Mutating a minibinder against a bacterial DUF2442 protein

A histidine sits on a strand of the target, a bacterial DUF2442 domain-containing protein, flanked on each side by a leucine and then an aspartate. A helical minibinder of 68 residues lies across this strand and the neighbouring helices. All structures and binding effects described here are computed, not measured in a laboratory.

Target sequence: MIQGKSVEINENYLQIEVMDGRIISIPLSWYTPLVLASSEQREQFRFIARNTMIEWEDLDLHLDIEEMFRVNLEQAA

Starting binder, the first working design: SERRRWLQLNIAALLGIAERAGMSEAEFRRALEGMSEAEIKRALSEAIARLDRGEEITLDDFRRILAQ

Computed backbone of the complex, before any changes:
């Protein structure tokens, strides 16, 4: 089980540190809802589902951390 | 479009839950073929609500969530 520990967001990337010490950094442009969000909205996140997922309630956005490591978003298109 | 990317991200999140529940990606994607955007979001919201309450989601539970 991959569990999130911290989140960092800036104009260039979404970065997740996980409990086992790994860090994944993904271009923010992959996450259009975060690109369009204000700084305040970006900061309003929480870990849910025993820290396996990240929720931005105001953006109606939910990310599964394990799936982020697969880097496989184009398959959903 | 923002809506298409939003939907793609929600599907990826739901797949993560499906796989942890024991559903293969192939079964998941077949189930998705019959679902609207609203049904996908409802399923994700229900699954997340259960997980937030500390519930475990079995394969049978997940199948029922998708079928609702």

Problem: Binder Glu2 rests on target Thr32 and Leu36, binder Leu9 on target Tyr31, Pro33, Leu61 and Leu63, and binder Arg20 forms salt bridges with target Asp64 and Glu66. Relative to the working design, is the E2V, L9R, R20K mutant predicted to bind more tightly or more loosely?

Solution: Far more loosely. The binder shifts, and although its Lys20 keeps both salt bridges, Val2 and Arg9 find no stable partners. Putting a charge into a hydrophobic patch is a plausible cause, but the mutations are not tested separately.

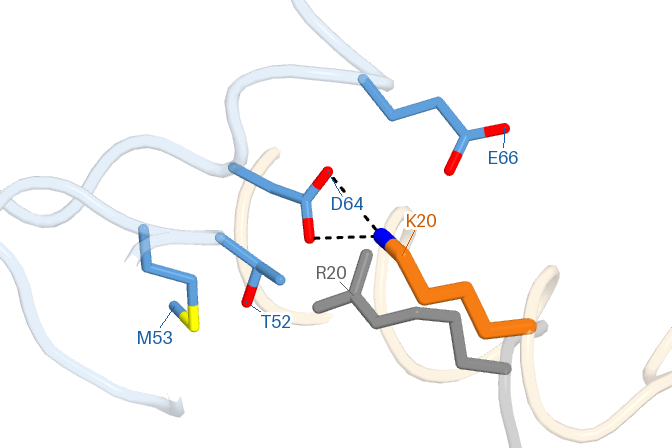
R20K beside target Thr52, Met53, Asp64 and Glu66, with the old side chain gray, the new one orange and target residues blue. The close-ups each come from a single predicted structure, whose polar contacts are dashed; the text goes by what most predictions agree on, which may be fewer bonds.

Problem: Binder Trp6 lies against target Asp60 and hydrogen-bonds to its backbone. Binder Ala13 grazes target Met53, His62 and Asp64, and binder Gly16 grazes target Asp64 and Glu67. Is combining W6Y, A13I and G16K deleterious to predicted binding?

Solution: Yes, severely. No reliable complex emerges, so new contacts are unknown. Crowding at positions 13 and 16 could contribute, as could losing the tryptophan.

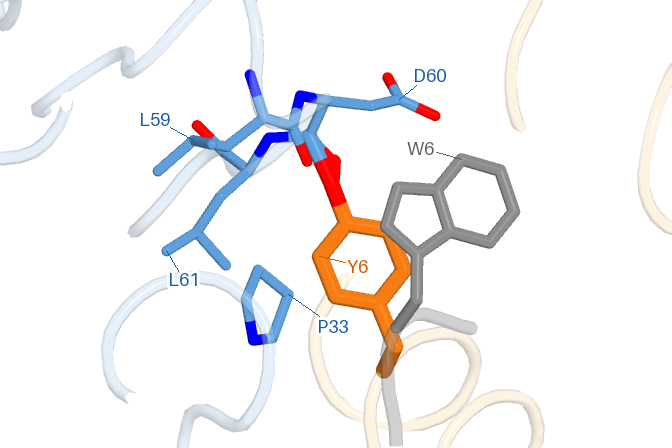
W6Y with target Pro33, Leu59, Asp60 and Leu61.

Problem: Binder Glu2 lies on target Thr32 and Leu36. What is the computed verdict on reversing its charge with E2R?

Solution: Neutral, and the mutation is not kept. Arginine touches the same pair, while binder Arg5 gains contact with target Trp30. This spot may respond to the carbon stem of a side chain more than to its charge.

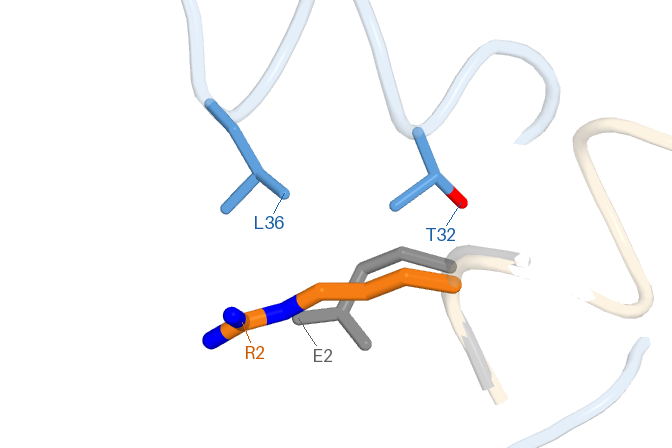
E2R with target Thr32 and Leu36.

Problem: Binder Trp6 and Lys41 both engage target Asp60, and the lysine also hydrogen-bonds to target His62. Binder Ile48 sits against the target's own Ile48, Met53 and His62. Do W6Y, K41R and I48T together impair modelled binding?

Solution: Yes, greatly, and the binder cannot be placed with confidence. Altered geometry around target Asp60, or a polar threonine on a hydrophobic surface, might be responsible. W6Y again appears only in company, so its own effect is unknown.

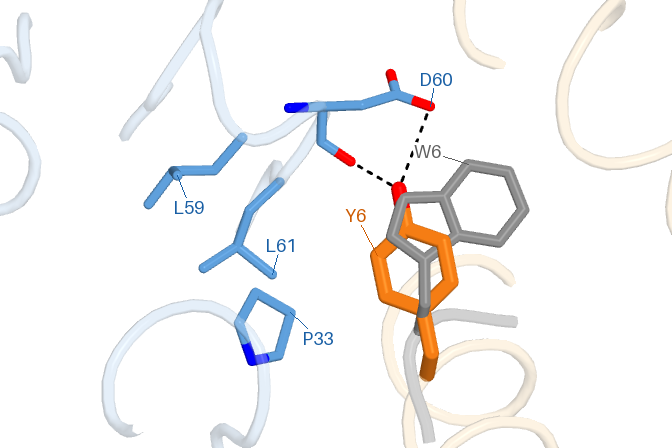
W6Y in this triple mutant, near target Pro33, Leu59, Asp60 and Leu61.

Problem: Binder Asp52, on the third helix, hydrogen-bonds to the backbone of target Ala49. Is the D52N mutant expected to bind more tightly or more loosely than the working design?

Solution: More tightly, and D52N joins the working design. The asparagine only brushes target Arg46, Ile48 and Glu55. Binder Trp6 also loses its hydrogen bond, and binder Arg20 its bridge to target Glu66. The contacts do not explain the gain, though removing a negative charge near target Glu55 may help.

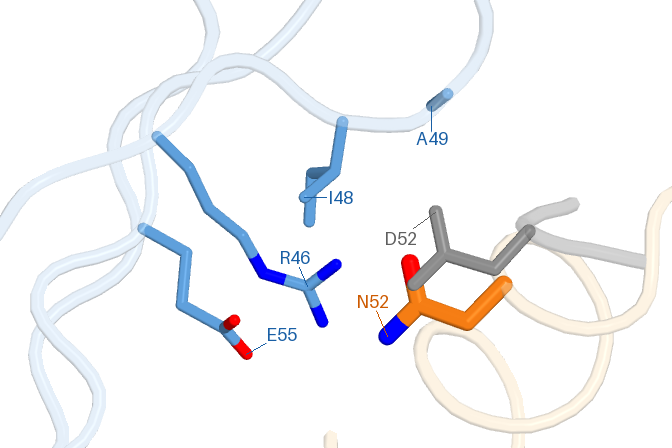
D52N with target Arg46, Ile48, Ala49 and Glu55.

Problem: Binder Lys41, also on the third helix, forms a salt bridge with target Asp60. Is K41Y predicted to be deleterious?

Solution: Yes, strongly, with no dependable bound arrangement. Tyrosine is bulky and uncharged, so the lost charge pairing is a likely reason.

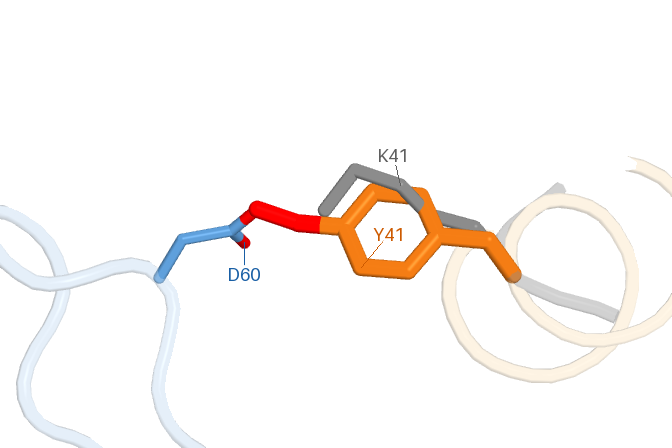
K41Y with target Asp60.

Problem: On the binder's first helix, Ala12 skims target Asp64 and Glu67, and Ala13 skims target Met53, His62 and Asp64. Binder Glu19 pairs with target Arg70 but lies near the target's like-charged Glu67. What is the predicted verdict on A12N, A13Y and E19K together?

Solution: Highly detrimental, and the binder's position becomes uncertain. Tyrosine may not fit at position 13, and lysine may repel target Arg70, but no single mutation can be blamed.

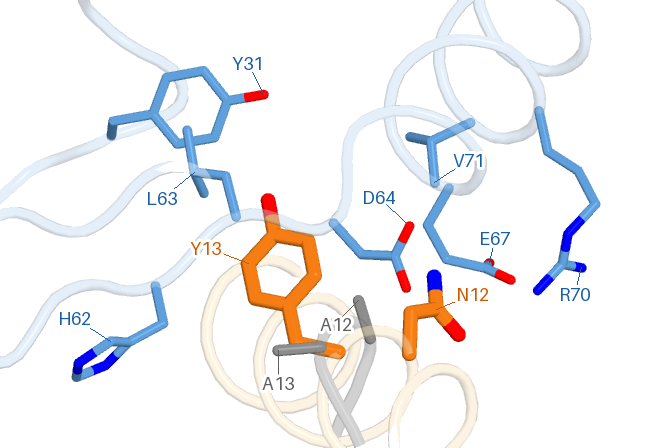
A13Y and A12N with target residues including His62, Leu63, Asp64 and Glu67.

Problem: Binder Ala13 makes only light contact with target Met53, His62 and Asp64. Does A13I alone impair computed binding?

Solution: Yes, badly, and no convincing complex forms. Light contact need not mean spare room: the alanine probably faces the target strand too closely for a branched side chain to replace it.

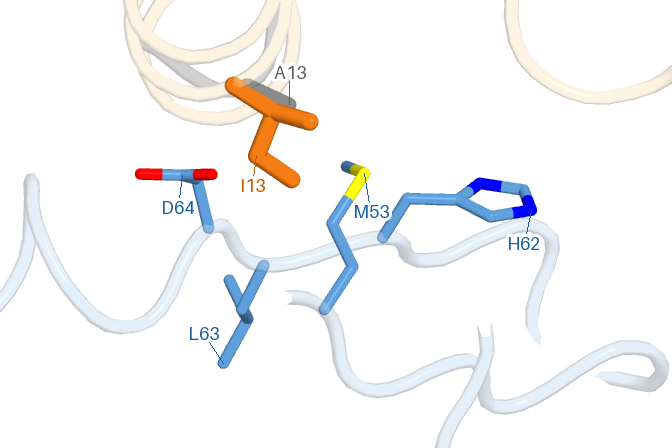
A13I laid onto the earlier design's pose, with target Met53, His62, Leu63 and Asp64.

Problem: Binder Leu9 now nestles among target Tyr31, Pro33 and Leu61. Is the L9Y mutant modelled as a tighter or a looser binder than the working design?

Solution: Much looser. Tyrosine touches the same residues, so the contacts alone do not account for the drop. Its flat ring or polar hydroxyl may suit this hydrophobic patch poorly.

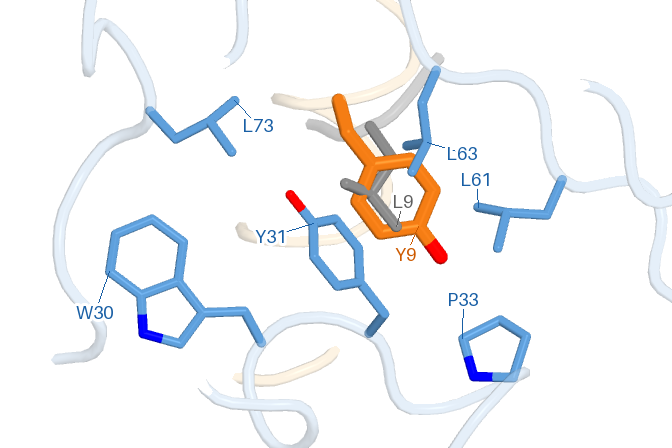
L9Y with target residues including Tyr31, Pro33, Leu61 and Leu63.

Problem: L9M replaces the same leucine, against target Tyr31, Pro33 and Leu61, with an unbranched side chain. Is it deleterious to predicted binding?

Solution: Yes, markedly. Methionine only grazes target Tyr31 and Val71, and binder Glu2, Leu15 and Glu25 lose their respective contacts with target Thr32, Glu67 and Arg70. The patch seems to need leucine's shape as well as its hydrophobicity.

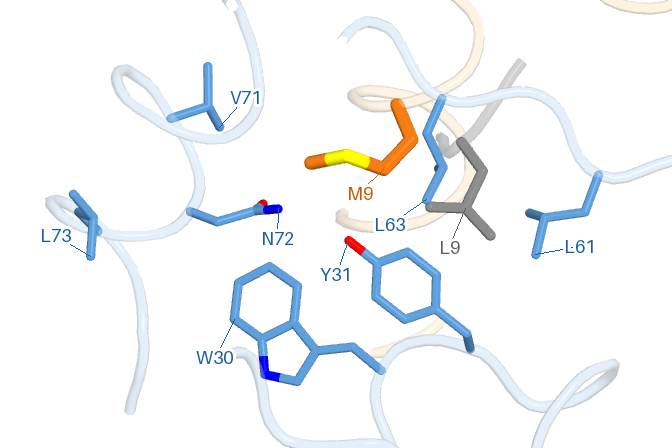
L9M with target residues including Tyr31, Leu61, Leu63 and Val71.

Problem: Binder Ala12 just reaches target Asp64 and Glu67. What is the modelled verdict on A12R?

Solution: Neutral, so alanine stays. Arginine lies against target Glu67 and Gln75 and forms a salt bridge with the glutamate, while binder Ile48 loses touch with target Ile48. That loss, or the cost of immobilising and desolvating arginine, may cancel the new attraction.

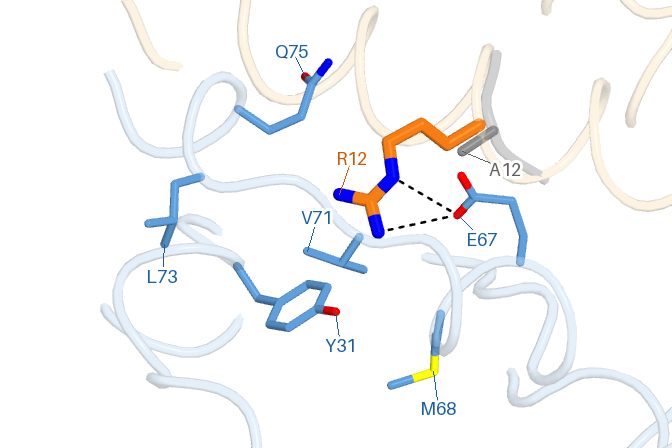
A12R with target residues including Glu67, Met68, Val71 and Gln75.

Problem: Binder Arg20 now leans on target Thr52 and forms a salt bridge with target Asp64. Does R20M impair predicted binding?

Solution: Yes, severely, leaving no trustworthy model of the complex. Methionine keeps much of the length but none of the charge, which suggests that this acidic part of the target needs a positive partner.

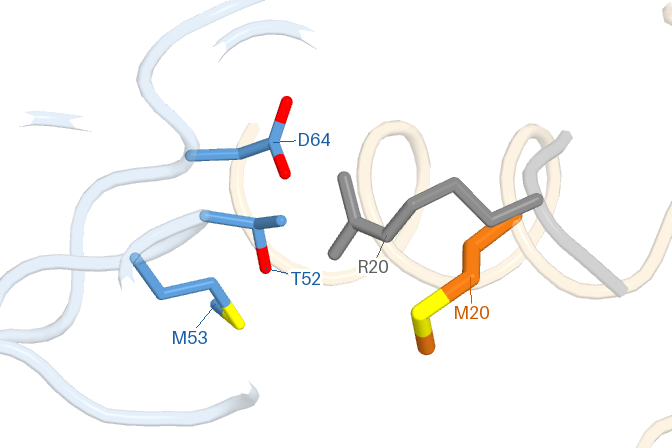
R20M laid onto the earlier design's pose, with target Thr52, Met53 and Asp64.

Problem: A12Q puts an uncharged amide in place of binder Ala12, which lightly touches target Asp64 and Glu67. Is this mutant predicted to be a tighter or a looser binder than the working design?

Solution: Tighter, and A12Q joins D52N in the working design. Glutamine settles against target Glu67, and binder Arg5 gains contact with target Trp30. Glutamine may add contact here at less cost than the longer, charged arginine.

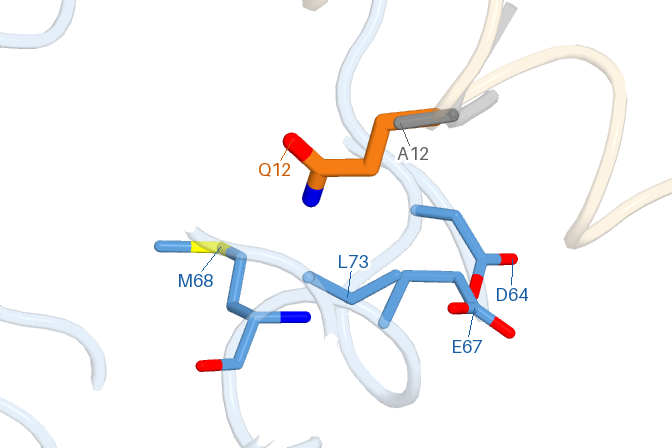
A12Q with target Asp64, Glu67, Met68 and Leu73.

Problem: Binder Asn10, on the first helix, has no lasting contact with the target. Is N10Q deleterious to computed binding?

Solution: No, it is neutral, and the working design is unchanged. Glutamine finds no stable partner either, so the extra reach seems to offer little in this setting.

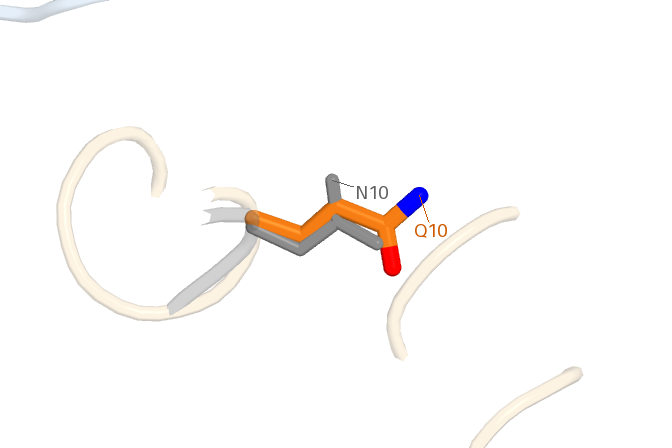
N10Q, with no target residue close enough to be drawn.

Problem: Binder Gly16 brushes target Asp64 and Glu67, while binder Gly34 on the second helix and Ser45 on the third make no consistent contact with the target. What is the predicted verdict on G16R, G34R and S45A together?

Solution: Strongly detrimental, with no reliable placement of the binder. Arginine may be too large for position 16 despite the acidic neighbours, but the other mutations could also be responsible.

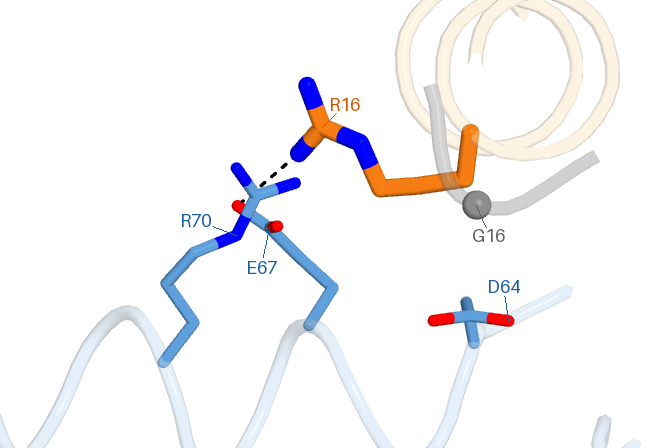
G16R with target Asp64, Glu67 and Arg70.

Problem: Binder Gly34 has no regular partner on the target. Does G34R alone impair modelled binding?

Solution: Yes, greatly. Arginine does not engage the target either, so the contacts offer no explanation. Glycine may allow a backbone shape that the binder's own fold needs, and its loss could be enough to account for the preceding mutant.

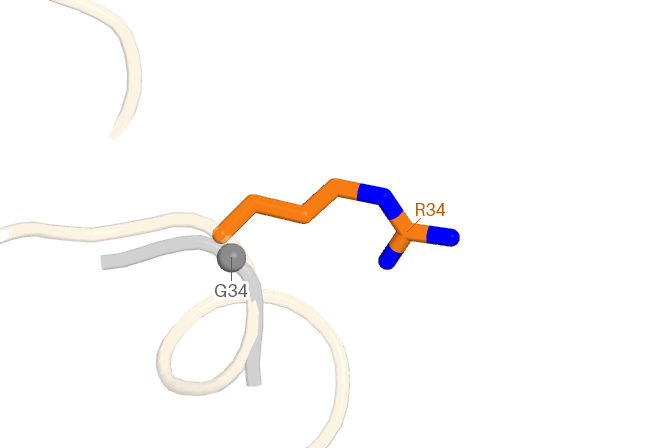
G34R, with no target residue near enough to be shown.

Problem: Binder Glu2 now rests on target Thr32, binder Gln8 grazes target Gln75, and binder Asn10 has no settled contact. Is the E2L, Q8E, N10Q mutant expected to bind more tightly or more loosely than the working design?

Solution: More tightly, and all three mutations are kept. Binder Leu2 covers target Thr32, Pro33 and Leu36, while Glu8 has no stable partner. Binder Gln10 now hydrogen-bonds to the backbone of target Asp60 and His62 and to the histidine's side chain. Binder Trp6 regains its hydrogen bond, and binder Leu9 and Ala13 meet target Leu63, although binder Arg5, Trp6 and Arg20 lose their respective packing against target Trp30, Pro33 and Thr52. Since N10Q alone is neutral, leucine may seat the helix so that glutamine can reach the strand, but the gain can only be credited to the combination.

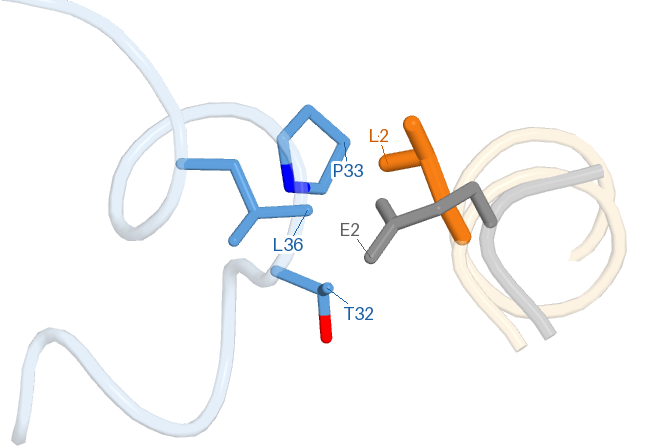
E2L with target Thr32, Pro33 and Leu36, the old binder laid onto the new pose.

This last mutant is the best design overall. It carries E2L, Q8E, N10Q, A12Q and D52N, has a confidently modelled interface, and is predicted to bind far better than the starting binder.

Final binder sequence: SLRRRWLELQIQALLGIAERAGMSEAEFRRALEGMSEAEIKRALSEAIARLNRGEEITLDDFRRILAQ

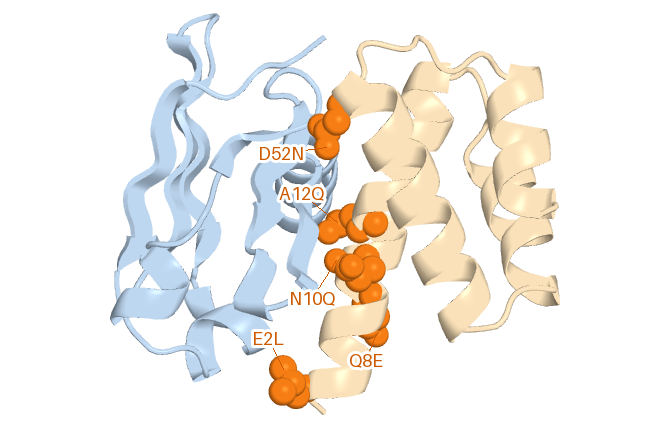
The whole final complex, with the target pale blue, the binder pale orange and the side chains that differ from the start as orange spheres.

The predictions favor a binder whose first helix brings hydrophobic side chains to the patch around target Tyr31, Pro33, Leu61 and Leu63. Binder position 9 wants leucine in particular, and Leu2 extends the contact to target Leu36. Along the target strand, the best design uses Trp6 and Gln10 for backbone hydrogen bonds and keeps a small Ala13 against target His62 and Leu63. Binder Ile17, Ile48 and Leu51 cover the hydrophobic surface of target Ile48, Ala49 and Met53.

Around this core, the predictions favor positive charges at binder Lys41, facing target Asp60, and Arg20, facing target Asp64 and Glu66, with uncharged amides at binder positions 12 and 52. They argue against removing either positive charge, enlarging Ala13, exchanging Leu9 for tyrosine or methionine, or putting arginine in place of Gly34, even though that glycine makes no lasting contact with the target.